The target is a PD(D/E)XK endonuclease domain-containing protein from Acidimicrobiales.

Target sequence: MRHHTKDKGDLATAQVQVDLIERGALVLLPLTEHAPFDLVAYMNAAFFRIQVKYRATSRGVLPVHFRSVWSDRHGVHAKPMERAEVDILAIYSPETRHCYYLNPVDFAASVSLRLDPPKNGQLANVLFADDFTTFPPRPLSRTPGDD

Starting binder sequence: QSKKEKEIEKQIKELKKQLKELAKELEKIKNGDDKERAKAKAIFIQLQQKYNAIILSVIMADNGIALLEKFLPSFKKAQKILAIIALRLYSQ

Structure prediction before any mutation:
């Protein structure tokens, strides 16, 4: 187990695959590792290109980032996710053992999903992971003045 | 065409047989036998690629969505076996 990151990614993809199968989807996997997504779900006569991420929680928060990261002989690189090439971001949490589904178009560079209510009782502008367990994910409404 | 459909049926049937055989071999592998698990993982990757290739050939055919819908129950059965094997290989 020299590079645990690959094993975690494979586990997350397998867990998302099982979750999607249980929801009645047909799951397809791309033939190459160069695709901008890890799998495709076919459900209700529609195709969804899905990128899968393994994310550990930190202090009751599930951190979500919308970027691609790779390494080559020139170092470590990152770029924003190609939102025209990915329909859904799927997050597997090893702590909850649940899959969470987000529409990347609803978010900027990142979002934090809380697993528990904040102790100070402040609920305004808080996003909860439990609201992202549906597939396909519901569009997140934006109201005037949220920007 | 019925000829294309019969070929797809044959490919799915062969894949399911190979997947069931791999699942049985995986049950026989003792905990800690990393060499045998690595062999099973390599076979699984090949079968997963075969599954993908069959589905891609269906989607790329004329009326590919209709053809996919016709074979959907068979593909769903195959992918359930794939998922069980994947969880056993990647959870340990």
């Amino acid at each position: 187990m020299r590079h645990h990151t690959k094993d975690k990614g494979d586990l997350a993809t397998a867990q998302v695959q099982v979750d999607l199968i249980e929801r009645g989807a047909l799951v397809l996997l791309p033939l190459t590792e160069h695709a901008p997504f890890d799998l495709v779900a076919y459900m209700n006569a529609a195709f969804f290109r899905i990128q899968v991420k393994y994310r550990a929680t930190s202090r009751g928060v599930l951190p979500v980032h919308f970027r691609s990261v790779w390494s080559d002989r020139h170092g470590v690189h990152a770029k924003p996710m190609e939102r025209a090439e990915v329909d859904i971001l799927a997050i597997y949490s090893p702590e909850t053992r649940h899959c969470y589904y987000l529409n990347p178009v609803d978010f900027a560079a990142s979002v934090s999903l809380r697993l528990d209510p904040p102790k100070n009782g402040q609920l305004a502008n808080v996003l909860f992971a439990d609201d992202f367990t549906t597939f396909p994910p519901r569009p997140l409404s934006r109201t005037p003045g949220d920007d | 065409q019925s000829k294309k459909e019969k070929e797809i049926e044959k490919q799915i049937k062969e894949l399911k047989k190979q997947l069931k055989e791999l699942a049985k071999e995986l049950e026989k592998i003792k905990n800690g036998d990393d060499k045998e698990r690595a062999k099973a993982k390599a076979i699984f990757i090949q079968l997963q690629q075969k599954y993908n290739a069959i589905i891609l050939s269906v989607i790329m055919a004329d009326n590919g969505i209709a053809l996919l819908e016709k074979f959907l129950p068979s593909f769903k059965k195959a992918q359930k076996i794939l998922a069980i094997i994947a969880l056993r290989l990647y959870s340990q």

All structures here are computer models, and every effect on binding is predicted from their interfaces rather than measured.

Trial 1 makes N52->S in the binder's second helix, and the variant is predicted to bind better than the starting design. The asparagine packs against target L29 and hydrogen-bonds to its backbone. Serine keeps that bond and rests against target L31, while binder Y51 picks up contact with L29. A smaller polar side chain may fit more easily beside this target loop. The variant becomes the working design.

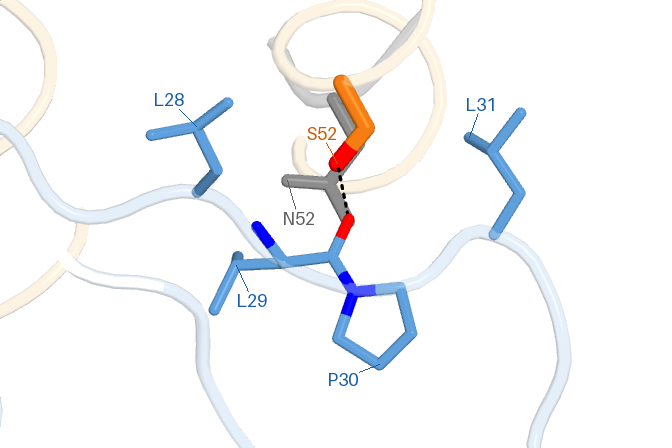
N52->S beside target L28, L29, P30 and L31, with the old side chain in gray, the new one in orange and target residues in blue. Throughout, dashed lines are the polar contacts of just the one model drawn; the description keeps to bonds found in a majority of the models.

Trial 2, L68->A in the third helix, gives a much poorer predicted binder. The leucine lies against target L26 and Y42, and with alanine there is no reliable model of the complex. A methyl group is probably too small to cover these hydrophobic side chains. L68 stays.

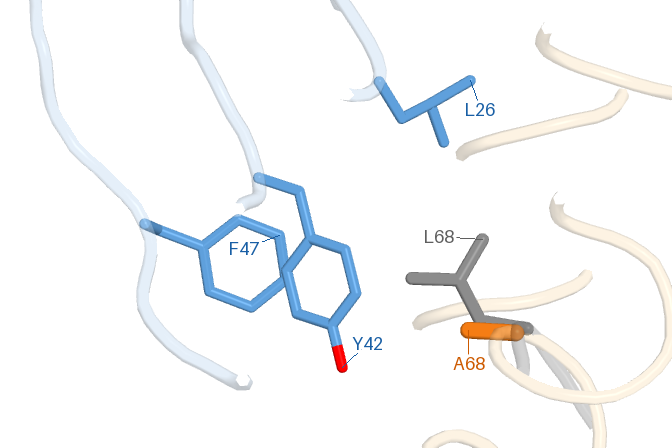
L68->A, overlaid on the earlier design's pose, with target L26, Y42 and F47.

In trial 3, Q48->L + L72->M + A83->K + S91->G is predicted to bind far more weakly. In the working design, Q48 packs against target L29 and L72 against target L26, while A83 only grazes target V18 and I21, and S91 grazes target L11. The variant cannot be placed with confidence, and no single mutation can be blamed. All four are dropped.

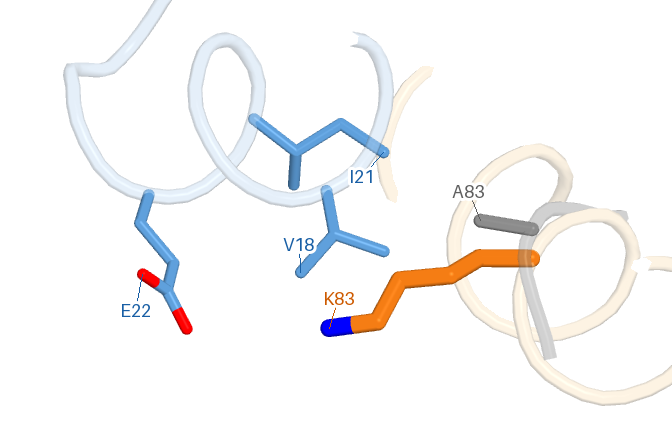
A83->K, overlaid on the earlier design's pose, with target V18, I21 and E22.

Trial 4 introduces L56->Y in the second helix and yields a better predicted binder. Where leucine only brushes target L31, tyrosine packs against both L28 and L31 and hydrogen-bonds to the backbone of target L29. Binder I55 also gains contact with target L26. The ring's reach and its hydroxyl seem to outweigh the losses: binder Y51 gives up its contacts with target V27 and L29, and S52 its contact with target L31. Y56 joins the working design.

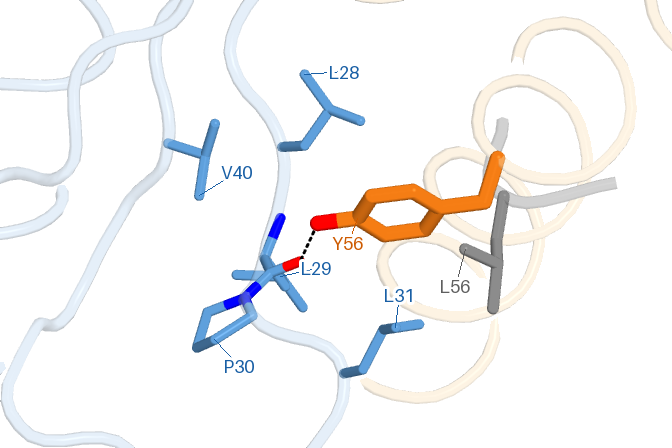
L56->Y with target L28, L29, P30, L31 and V40.

With I59->M, trial 5 is predicted to bind worse. Methionine keeps the isoleucine's contact with target F47 and adds target L28, and binder Y51 regains its bond to the backbone of target V27. However, binder S52 loses its bond to the target L29 backbone, and Y56 no longer packs against L28. The longer side chain may disturb its neighbors' fit, and it is not kept.

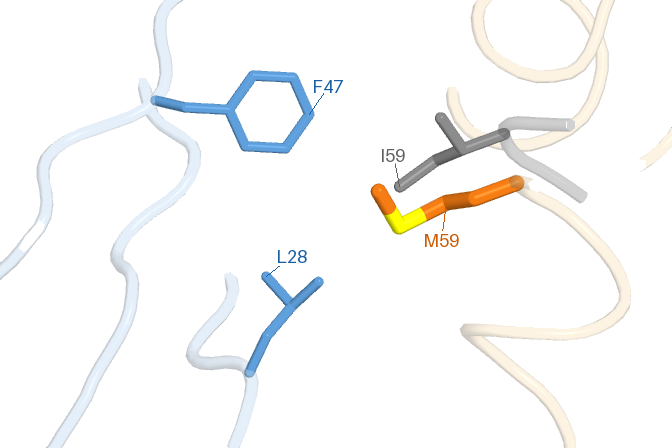
I59->M with target L28 and F47.

The variant in trial 6, E69->I in the third helix, is predicted to bind much more weakly. Glutamate both packs against target Y42 and hydrogen-bonds to it. Isoleucine cannot make that bond, which may be why no convincing bound arrangement emerges. E69 is retained.

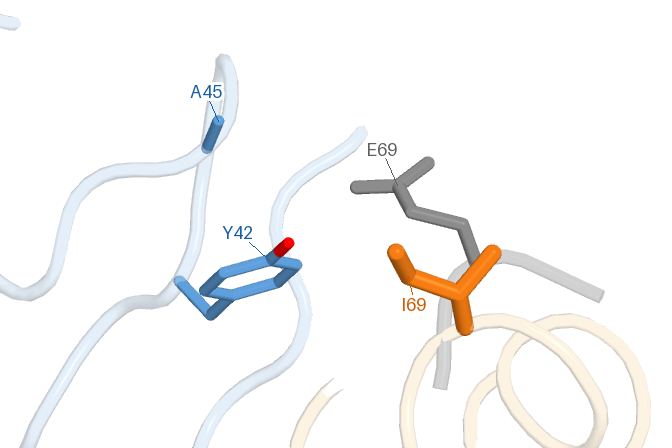
E69->I with target Y42 and A45.

Trial 7 shortens a second-helix side chain with Q48->N, and the result is predicted to bind more tightly. Both amides hydrogen-bond to target Q17 and pack against target L29, so the local contacts do not explain the gain. New packing appears elsewhere, with binder S52, L72 and A83 meeting target L28, Y42 and I21, respectively, which suggests a closer overall fit. N48 is carried forward.

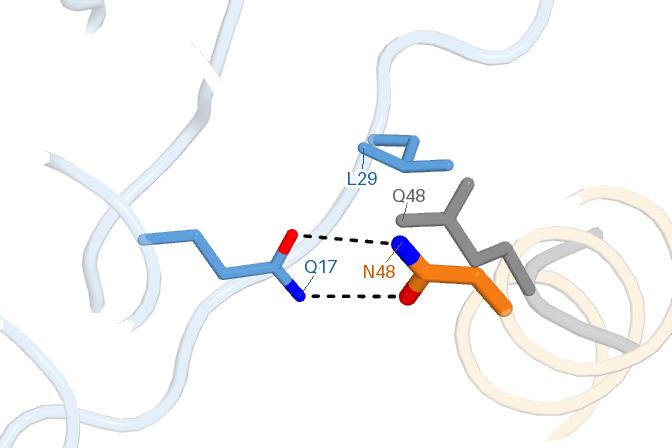
Q48->N with target Q17 and L29.

In trial 8, K4->T leaves predicted binding about the same. The position lies in the binder's first helix, where neither residue makes lasting contact with the target. The working design keeps K4.

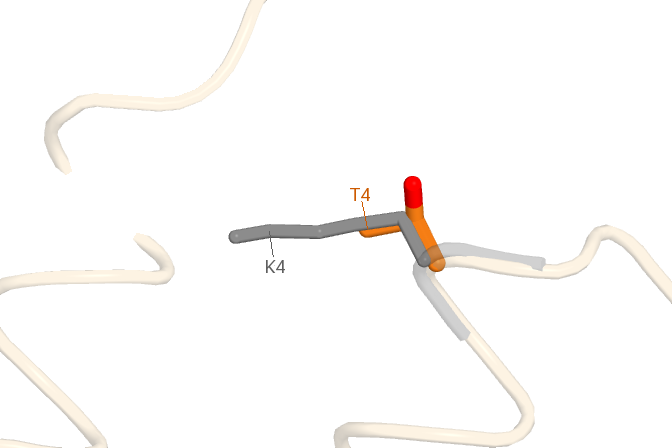
K4->T, with no target residue near enough to be shown.

Trial 9 tests L68->K, which is predicted to bind far worse. Lysine packs against target Y42, as leucine does, and adds a hydrogen bond to it, but the binder shifts. Although binder I59 now reaches Y42, Y56 loses its hold on target L29 and L31, and I65 leaves target F47. Together with the alanine result, this suggests that position 68 needs nonpolar bulk, for which an extra hydrogen bond is no substitute. The mutation is discarded.

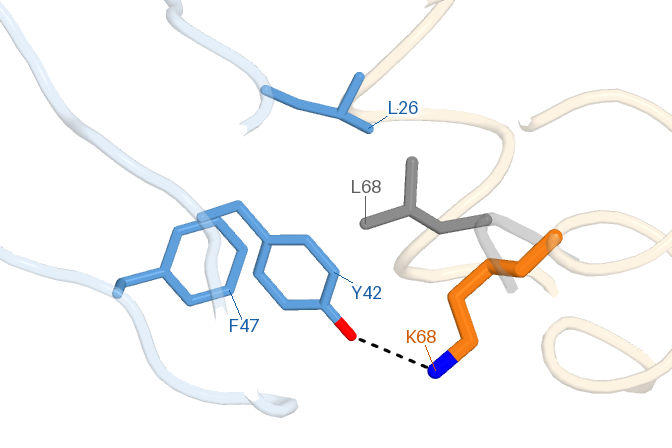
L68->K with target L26, Y42 and F47.

S52->D, in trial 10, makes a much poorer predicted binder. Serine sits against target L28 and L29 and bonds to the L29 backbone, whereas the aspartate variant has no dependable placement. A negative charge is probably costly so close to leucines and backbone carbonyls. S52 stays.

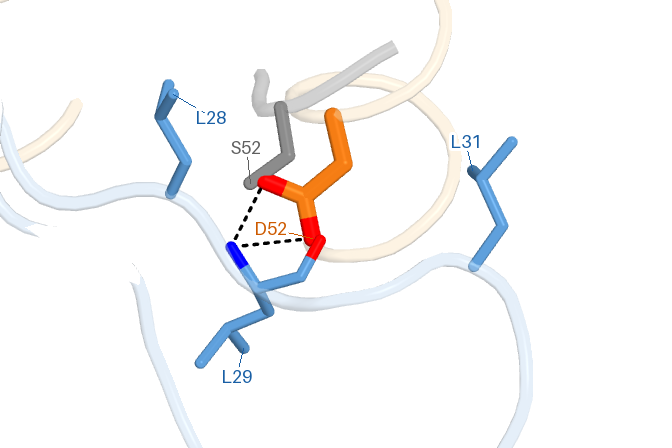
S52->D with target L28, L29 and L31.

Trial 11, S52->Q, is also predicted to bind far more weakly. Glutamine preserves the serine's contacts, including the backbone bond. Yet binder N48 loses both target Q17 and L29, and Y56 loses target L28. The longer side chain may hold the helix away from the target, consistent with the earlier gain from asparagine to serine. Serine is again retained.

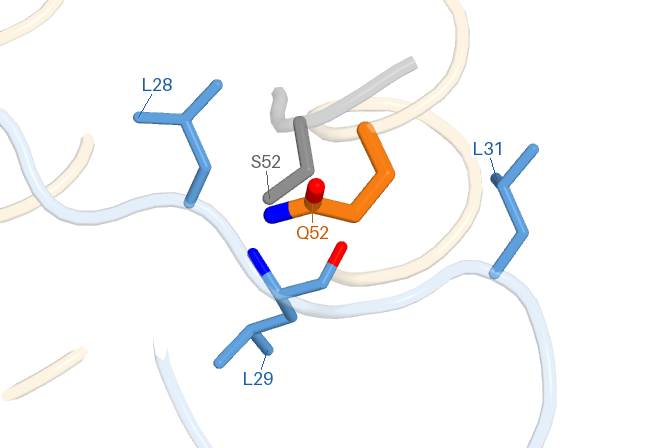
S52->Q with target L28, L29 and L31.

Trial 12 combines L72->I + Q79->F + L87->F + Q92->E and is predicted to bind much worse, with no trustworthy structure for the complex. Beforehand, L72 packs against target L26 and Y42, L87 against target V18, and Q92 against target L11. Q79 lies on target I21 and L26 and hydrogen-bonds to the backbone of target A25 and V27. Phenylalanine cannot replace those bonds, a plausible cause that this trial does not isolate. None of the mutations is kept.

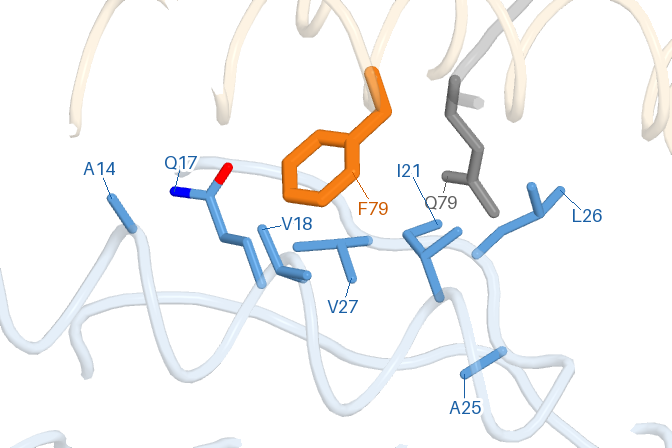
Q79->F with target residues including I21, A25, L26 and V27.

In trial 13, Q49->M + I59->L + A86->L + L87->K gives a better predicted binder. M49 packs against target L29, which the glutamine only skims, and L59 maintains the contact with target F47. In the third helix, A86 scarcely reaches target V18, whereas L86 covers A14, Q17 and V18 on a target helix. K87 keeps the leucine's contact with V18 and adds a salt bridge to target E22. Fuller packing and the charge pair could both contribute, but their shares cannot be separated. All four mutations enter the working design.

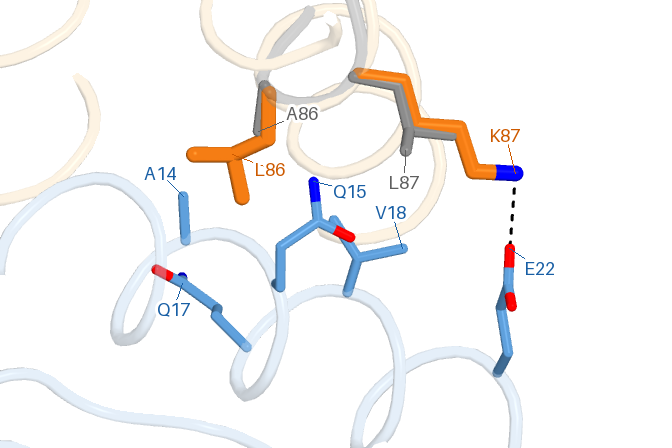
L87->K and A86->L with target A14, Q15, Q17, V18 and E22.

Trial 14, A38->E + I55->M + Y56->I + M60->A, leaves predicted binding essentially unchanged. Binder positions 38 and 60 have no stable target contact before or after, and M55 packs against target L26 and L28 just as isoleucine does. I56 keeps target L31 but loses the tyrosine's contact with L28 and its bond to the L29 backbone. New contacts, from binder M49 to target L31 and from binder Q92 to target R97, may compensate. The set is not adopted.

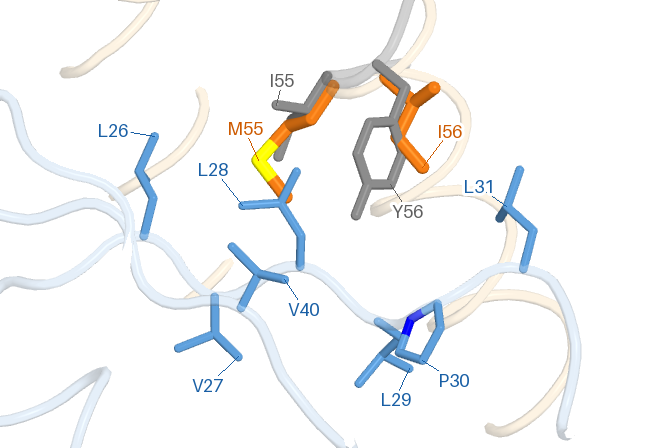
Y56->I and I55->M with target residues including L26, L28, L29 and L31.

The variant in trial 15, A38->D + N48->L + S52->L + L86->Y, is a far poorer predicted binder, and its position on the target is uncertain. A38 has no steady contact to lose, but the leucines cannot reproduce the hydrogen bonds from N48 to target Q17 and from S52 to the target L29 backbone. Tyrosine may also be too bulky where L86 meets target A14, Q17 and V18. The cause is unresolved, and the working design stands.

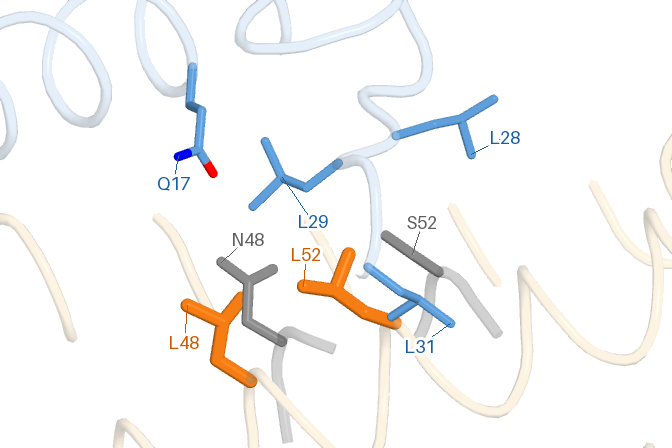
S52->L and N48->L with target Q17, L28, L29 and L31.

Trial 16 makes A38->Y + S52->Y + K76->E + Q79->V, which is predicted to bind much more weakly and yields no credible complex. Position 38 again starts without a steady contact. The other mutations replace side chains that hydrogen-bond to the target backbone: S52 at L29, K76 at G24, and Q79 at A25 and V27. Losing these bonds or crowding position 52 could each explain the result. The set is rejected.

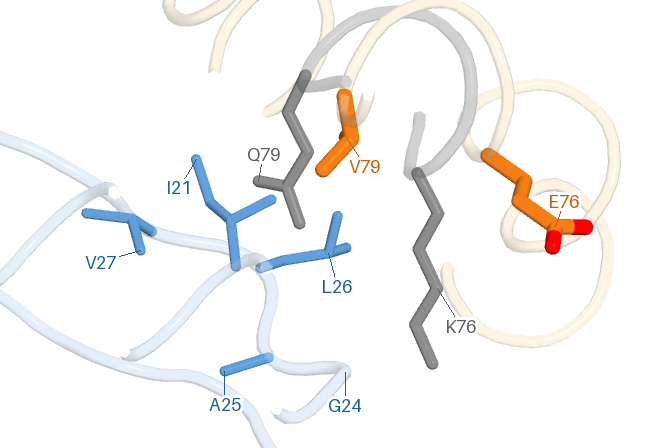
Q79->V and K76->E with target I21, G24, A25, L26 and V27.

With K4->T + E5->M + I55->M + K76->Q in trial 17, predicted binding is about the same. Binder positions 4 and 5 still make no lasting target contact, and M55 again preserves packing against target L26 and L28. Q76 gives up the lysine's bond to the target G24 backbone and only lightly touches G24 and L26, so that bond appears dispensable in this combination. The working design is unchanged.

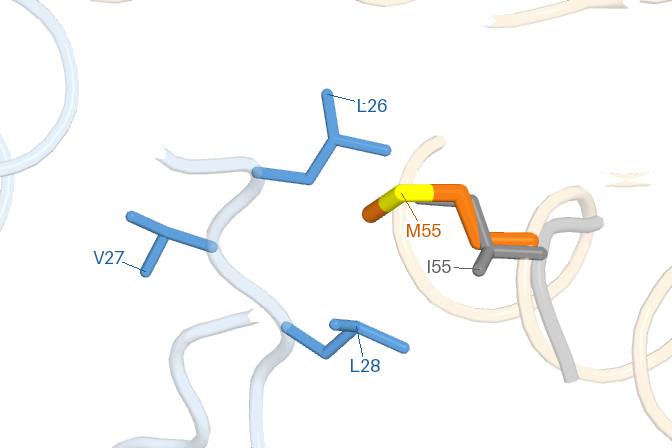
I55->M with target L26, V27 and L28.

The best design overall comes from trial 13 and carries Q48->N + Q49->M + N52->S + L56->Y + I59->L + A86->L + L87->K. It has a confidently modelled interface and is predicted to bind far better than the starting design.

Final binder sequence: QSKKEKEIEKQIKELKKQLKELAKELEKIKNGDDKERAKAKAIFIQLNMKYSAIIYSVLMADNGIALLEKFLPSFKKAQKILAIILKRLYSQ

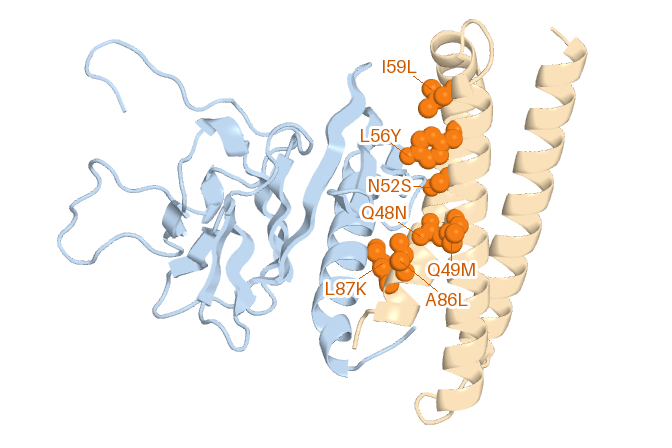
The whole final complex, with the target in pale blue, the binder in pale orange and side chains that differ from the start as orange spheres.

Against this target, the predictions favor hydrophobic packing anchored by hydrogen bonds, supplied by the binder's second and third helices. Binder I55, L59, I65, L68, L72 and F75 cover the strand residues L26, L28, Y42 and F47 of the target. Leucine is favored at binder position 68, with E69 bonding to target Y42, while position 55 appears to accept isoleucine or methionine.

Around target L29, the models favor a small, uncharged hydrogen-bonding residue at binder position 52, a short amide at 48 that reaches target Q17, and tyrosine at 56, although isoleucine is tolerated there alongside other mutations. Binder Q79 bonds to the backbone of target A25 and V27 and seems worth preserving, though it is never changed alone. Along the target helix, binder L86 and Y90 provide packing and K87 pairs with target E22. L86 and K87, like M49 and L59, are supported only as a group.

The predictions argue against charge or extra length at binder position 52, alanine or lysine at 68, isoleucine at 69 and, less strongly, methionine at 59. The mutations tried in the first helix, away from the interface, bring no predicted benefit.